Designing a minibinder against shikimate kinase

The starting design is a 77-residue minibinder whose three helices sit against shikimate kinase from Desulfatibacillum. All structures and effects on binding described here are computed estimates, untested by experiment.

Target sequence: MKNIYLIGYRATGKTTVGKALAAAMDRPFVDADEMLEREQGRTIAEIVEAGGWEEFRRLEKELLKRLSGLDRHIIAPGGGAILDPDNVQAMQGSGLVVWLTADPKVICNRLAGDDKTETQRPALTDQGVLDEINTVLEQRIPLYKKAAMLTVSTEGIGVDEICRRILDLAAGRDSD

Starting binder: QPPKDAGTSKKYFKIFQFYFKKAIASIRNGEPQATSEKYFNKMGQNFQMQKKYATPENEGELRESRSQFVYVVKLLA

A model of the two together, with the target as the first chain:
């Protein structure tokens, strides 16, 4: 049984769907960013602060290569993992790649809600945050599309229905 | 060990703010992510220096820089 990779931008529901899917399939779930932070004993922000983006991307790539050697796992890579085409190749060669999409406004609202206790926003409004998210998503959307074998919107449907759609497509591919 | 100095920490806070504005502007202008990452790496370098010299007088500036740093990481990671 190959892996299932849930790709998409931050706050699209990858972890929620990933945990539900893993429970339904009786398979382990891995959030790659959480695993990287646990293995390093540092947050991603601390890794980038100390070694820059190059260090974080190197560690991310090494972890994803290791995860691609597993089977029967549900894996949620970080939203920027698809920036490196080697990561895309590793996922496509070892499992089913599913892109979970959401409206940028929904993503913005989720991120704003999560950050209210620690976020300083003197130069950042809700409109400014939305513009920044939109711009990053516009650059990433072609990469998500190229990586994905299946695209599932998370808007307006429940986690159970999202999982059912993924399971149906995974069952269709198991004969291969 | 270098002595703590609130004025020196504040100098690095101002440089941090300059690069934060550059990073945000590059994101808003649709520049390649590598360009935004370059400005962000400069933020990180100056945040390390800001912390190195900080006294309790600088606690508010450290919290502000930390929040802004984490925000950009969330955007680009």
């Amino acid at each position: 049984m190959k892996n299932i990779y849930l790709i998409g931008y931050r706050a699209t529901g990858k972890t929620t769907v990933g945990k539900a899917l893993a429970a339904a399939m009786d398979r382990p779930f891995v959030d790659a960013d959480e695993m990287l932070e646990r293995e390093q004993g540092r947050t991603i922000a601390e890794i980038v602060e100390a070694g820059g983006w190059e260090e974080f991307r190197r560690l991310e790539k090494e972890l994803l290569k290791r995860l691609s050697g597993l089977d029967r796992h549900i894996i949620a890579p970080g939203g920027g993992a698809i920036l490196d085409p080697d990561n895309v190749q590793a996922m496509q060669g070892s499992g089913l790649v599913v892109w979970l999409t959401a409206d940028p406004k929904v993503i913005c609202n989720r991120l704003a809600g999560d950050d209210k206790t620690e976020t300083q926003r003197p130069a950042l409004t809700d409109q400014g945050v939305l513009d920044e998210i939109n711009t990053v998503l516009e650059q990433r959307i072609p990469l998500y599309k190229k990586a994905a074998m299946l695209t599932v919107s998370t808007e307006g449907i429940g986690v159970d229905e999202i999982c059912r759609r993924i399971l149906d497509l995974a069952a269709g591919r198991d004969s291969d | 060990q270098p002595p703590k100095d609130a004025g020196t920490s504040k100098k690095y806070f101002k440089i941090f703010q300059f690069y934060f504005k550059k990073a945000i502007a590059s994101i808003r202008n649709g520049e390649p992510q590598a360009t935004s990452e370059k400005y962000f790496n400069k933020m990180g370098q100056n945040f390390q220096m800001q912390k190195k010299y900080a006294t309790p007088e600088n606690e508010g500036e450290l919290r502000e820089s930390r929040s802004q740093f984490v925000y950009v990481v969330k955007l680009l990671a």

The binder's first helix leans on the target's Glu132, and the following loop hydrogen-bonds to target Gln139. The second helix lies across the target's Trp53 and Glu49. The third runs past the target's Gln120 and Arg10, and the chain ends against target Trp53, Arg57 and Gly80. Each variant is made from the running best, initially this design, and compared with it.

1. What does S36N do in the binder's second helix? The variant ranks about the same and is set aside. Neither serine nor asparagine makes a lasting contact with the target, which probably explains the indifference. Nearby, binder Gln33 gains a contact with target Leu83.

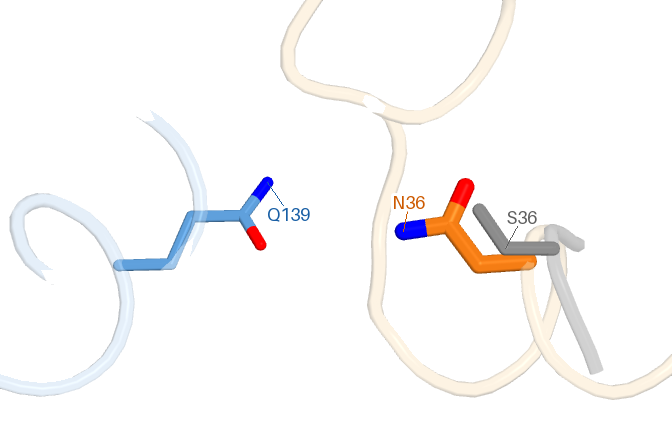
S36N near target Gln139, with the old side chain in gray, the new one in orange and target residues in blue. Each close-up shows one of several predicted models, with close polar atoms joined by dashes; only those that persist from model to model count as bonds in the text.

2. How does Q33T, earlier in that helix, fare? The ranking hardly moves, so glutamine stays. Gln33 hydrogen-bonds to the target's Arg140, whereas the shorter threonine only grazes target Gln139. That bond appears dispensable.

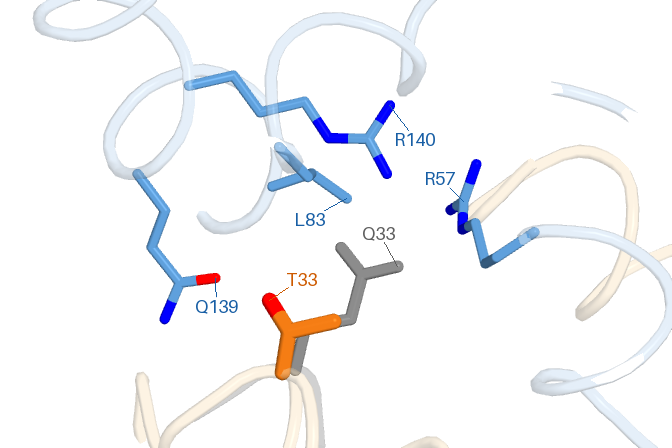
Q33T with target Arg57, Leu83, Gln139 and Arg140.

3. What comes of F47R, further along the second helix? It ranks level with the starting design and is dropped. Phenylalanine rests against the target's Glu49, and arginine forms a salt bridge with it. Binder Lys51 already pairs with that glutamate, so another positive charge may add little.

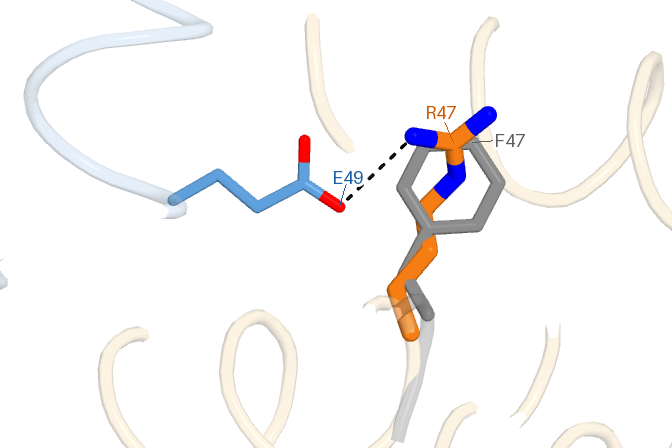
F47R beside target Glu49.

4. What happens when F47L is combined with L76Q, at the end of the third helix? This variant ranks better and becomes the running best. Leu47 still lies against target Glu49. Gln76, like the leucine before it, touches target Trp53 and bonds through its backbone to Arg57 and Arg140. Elsewhere, binder Asn41 gains contact with target Gly52, target Val48 trades binder Phe40 for Val73, and binder Ala77 leaves Trp53. These shifts do not clearly explain the gain, and neither mutation can be credited alone.

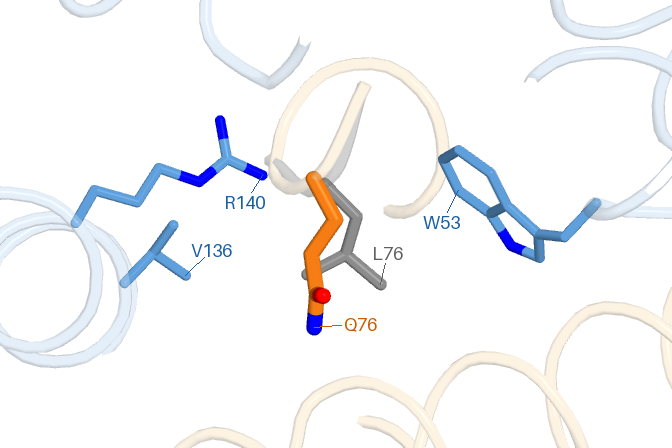
L76Q with target Trp53, Val136 and Arg140.

5. Does E37F, in the second helix, alter the ranking? Not appreciably, and Glu37 is retained. Glutamate and phenylalanine both lie against the target's Trp53, so an aromatic partner offers no evident advantage here. Binder Gln76 adds a hydrogen bond to target Arg140, while binder Ser67 loses its packing against target Gln120.

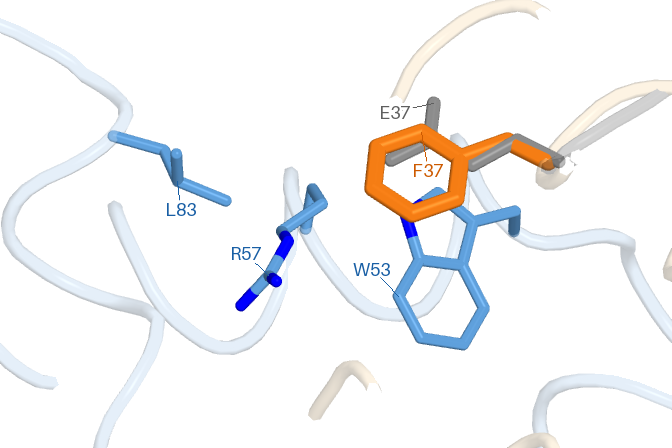
E37F with target Trp53, Arg57 and Leu83.

6. What about F40Y, a turn further on? It ranks much like the running best and is not kept. Either ring rests on the target's Trp53, and the added hydroxyl finds no hydrogen-bond partner on the target, which may be why little changes.

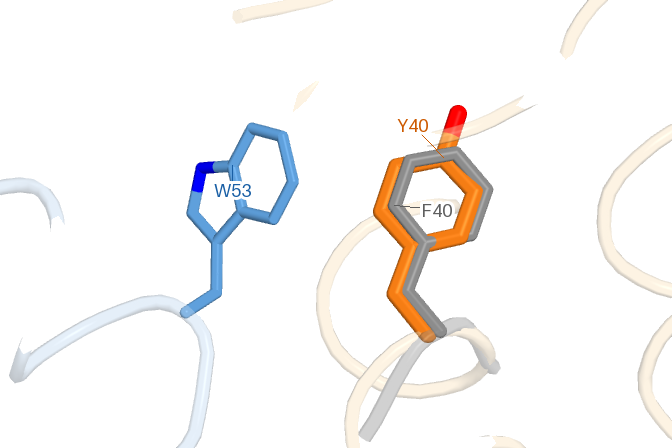
F40Y beside target Trp53.

7. How does Q76F compare, near the binder's tip? The ranking is essentially unchanged, so Gln76 remains. Phenylalanine keeps the contact with target Trp53 and adds one with Val136. The bonds to target Arg57 and Arg140 persist, and because they use the binder's backbone, they may explain why such different side chains are tolerated.

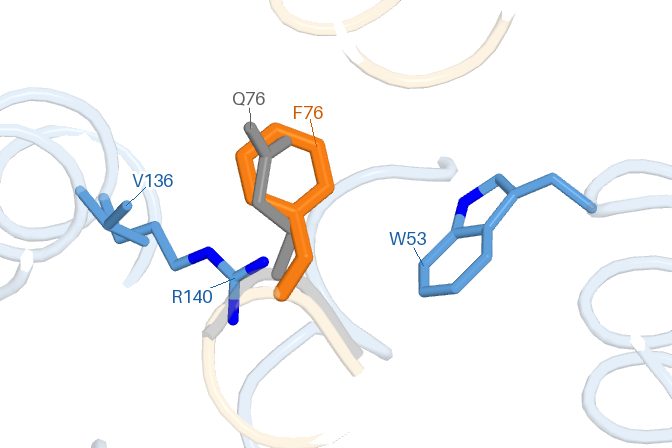
Q76F with target Trp53, Val136 and Arg140.

8. What follows from pairing L47I with S67A, in the third helix? The pair ties with the running best and is left behind. Isoleucine takes over leucine's contact with target Glu49. In the running best, Ser67 touches target Gln120 and hydrogen-bonds to its backbone. Alanine has no hydroxyl and scarcely reaches that residue, suggesting the bond contributes little.

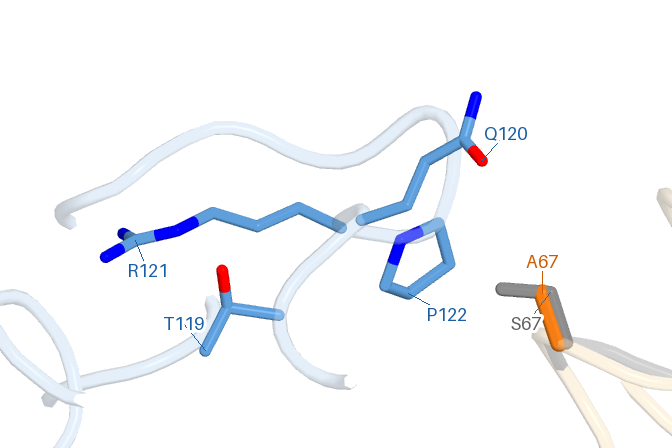
S67A beside the target loop of Thr119, Gln120, Arg121 and Pro122.

9. And K51R, in the second helix, together with S67V? The variant ranks about the same, and neither mutation is adopted. Arginine preserves lysine's salt bridge to target Glu49, as expected when the charge is conserved. Valine touches target Gln120 without serine's hydrogen bond, again suggesting that position 67 is permissive.

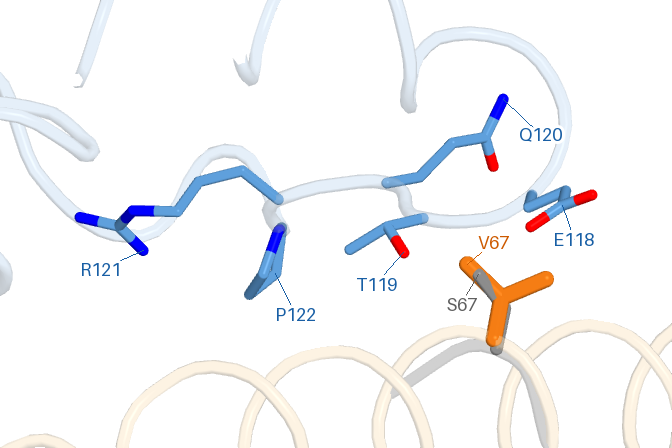
S67V with target residues Glu118 through Pro122.

10. What is the effect of E31S, in the loop after the first helix? There is no real change in rank, and glutamate stays. Both residues hydrogen-bond to target Gln139 through their backbone, so the side chain probably matters little.

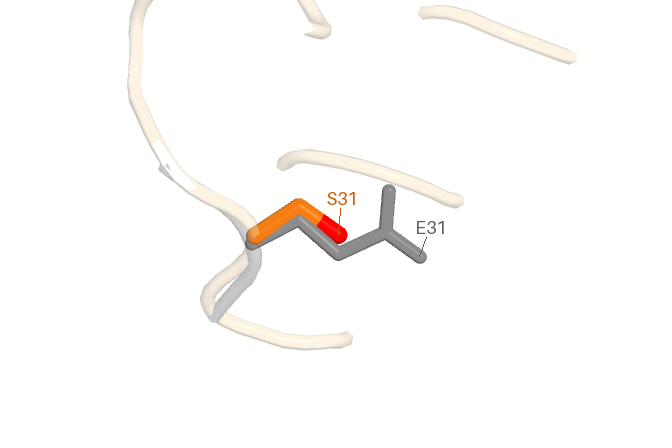
E31S, with no target residue close enough to be drawn.

11. How do F69L and K74N fare together in the third helix? They rank on a par with the running best and are discarded. Phe69 covers the target's Ala45, Val48 and Glu49, while leucine reaches only Glu49. Asn74 gives up lysine's salt bridge to target Glu118 but stays against Arg10 and adds a backbone hydrogen bond to it. That gain might offset the losses, though the pair cannot be separated.

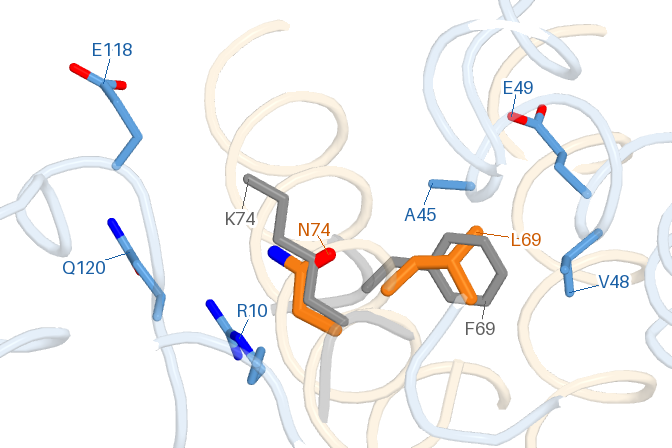
K74N and F69L with target Arg10, Ala45, Val48, Glu49, Glu118 and Gln120.

12. What does N41W bring to the middle of the second helix? It leaves the ranking about where it is, so Asn41 stays. Asparagine touches target Gly52 and hydrogen-bonds to the backbone of Trp53. Tryptophan loses that bond and spreads over target Gly51 and Gly52, plausibly an even trade of polar contact for surface coverage.

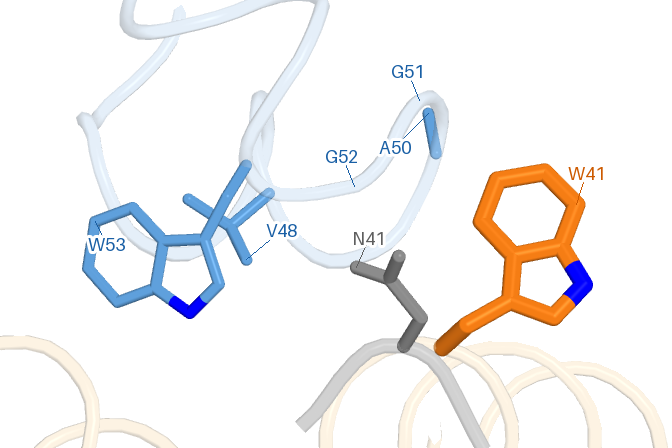
N41W with target Val48, Ala50, Gly51, Gly52 and Trp53.

13. What if E37R accompanies F40Y? The result ranks no differently to speak of and is not carried forward. Both positions still touch target Trp53. Arg37 adds a salt bridge to target Glu54, and binder Gln33 gains hydrogen bonds to target Trp53 and Arg57. These extra polar contacts bring no predicted benefit, perhaps because water competes well for such groups.

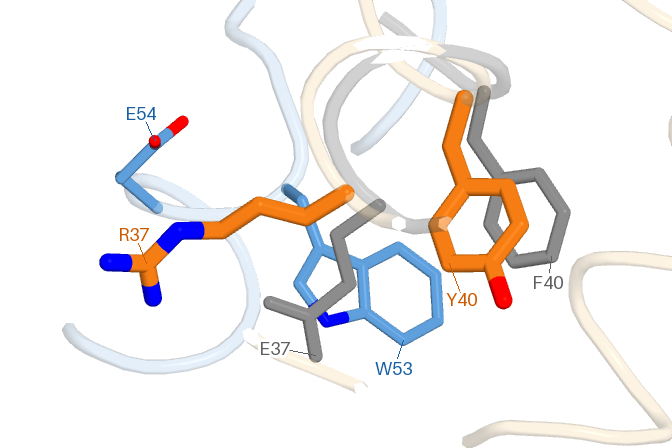
E37R and F40Y with target Trp53 and Glu54.

14. Where does F69M combined with K74R land? It ranks worse, and the running best stands. Methionine keeps phenylalanine's contacts with target Val48 and Glu49 but loses Ala45. Arg74 keeps the salt bridge to target Glu118 and adds one to Asp115, yet brings its positive charge close to target Arg10. Either lost packing or repulsion could contribute, and this variant cannot distinguish them.

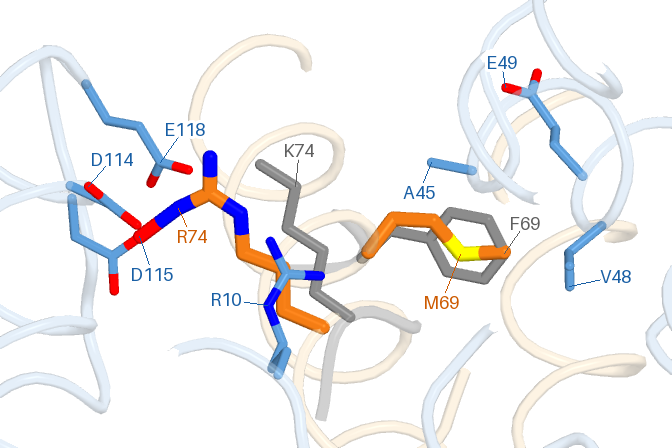
K74R and F69M with target Arg10, Ala45, Val48, Glu49, Asp114, Asp115 and Glu118.

15. What does K74R do alone? It ranks about even with the running best, and lysine is retained. Arginine again sits near the like charge of target Arg10, this time without the Glu118 salt bridge. The previous drop therefore seems to involve Met69, alone or in combination. Losing target Ala45 is not a sufficient explanation, since the Leu69 variant loses it too.

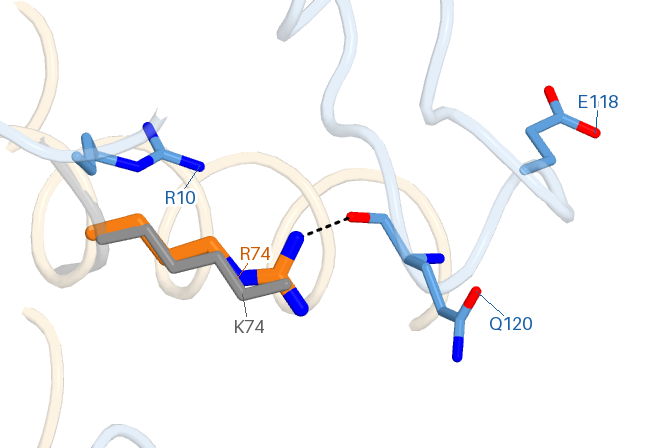
K74R with target Arg10, Glu118 and Gln120.

16. How does F40V fare in the second helix? The variant ranks better and takes over as the running best. Valine touches target Trp53 just as phenylalanine does. Binder Ala77 regains its contact with that tryptophan, while binder Ser67 stops packing against target Gln120. Since tyrosine at position 40 brings no gain, a smaller side chain may let the binder settle more comfortably around Trp53. The Ala77 contact is unlikely to be the whole reason, as it also returns with N41W.

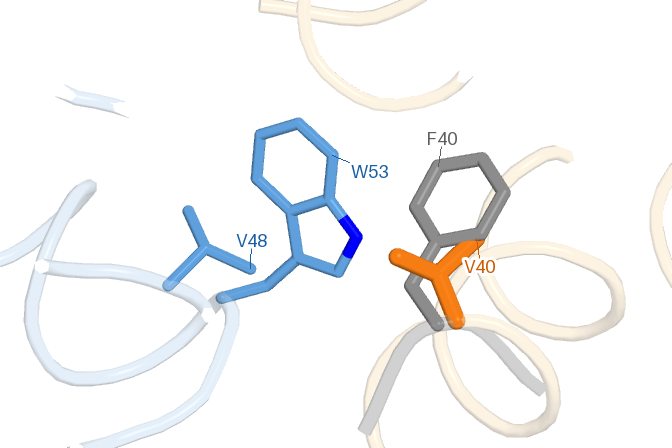
F40V with target Val48 and Trp53.

The best design overall carries F40V, F47L and L76Q. It ranks far better than the starting design, and its interface is predicted with confidence.

Final binder: QPPKDAGTSKKYFKIFQFYFKKAIASIRNGEPQATSEKYVNKMGQNLQMQKKYATPENEGELRESRSQFVYVVKLQA

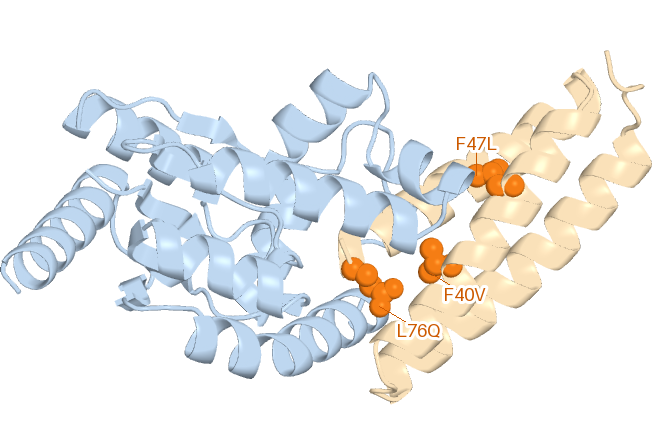
The final complex, with the target in pale blue, the binder in pale orange and the side chains that differ from the start as orange spheres.

What does this target want from a binder? The predictions favor close packing around its Trp53, supplied by binder positions 37, 40, 73, 76 and 77, with compact valine preferred to an aromatic ring at 40. They favor Leu47 and Gln76 as a pair, although isoleucine at 47 and phenylalanine at 76 appear tolerated. Binder Phe69 covers the target's Ala45, Val48 and Glu49, and a positive side chain at 51 pairs with Glu49.

The modeled interface also rests on binder Ile24, Ile27, Arg28, Tyr71 and Leu75, which offer nonpolar surface, a positive charge and a hydrogen bond around target Glu132. Backbone bonds from binder positions 30, 31 and 75 to 77 hold target Gln139, Tyr9, Arg57, Arg140 and Gly80. Most of these residues, like Val73, are never varied, so their side-chain preferences remain open.

Binder positions 31, 33, 36 and 67 appear flexible. The predictions give no reward for extra salt bridges from 37 or 47, or for larger rings at 37 or 41, and they argue against combining Met69 with Arg74.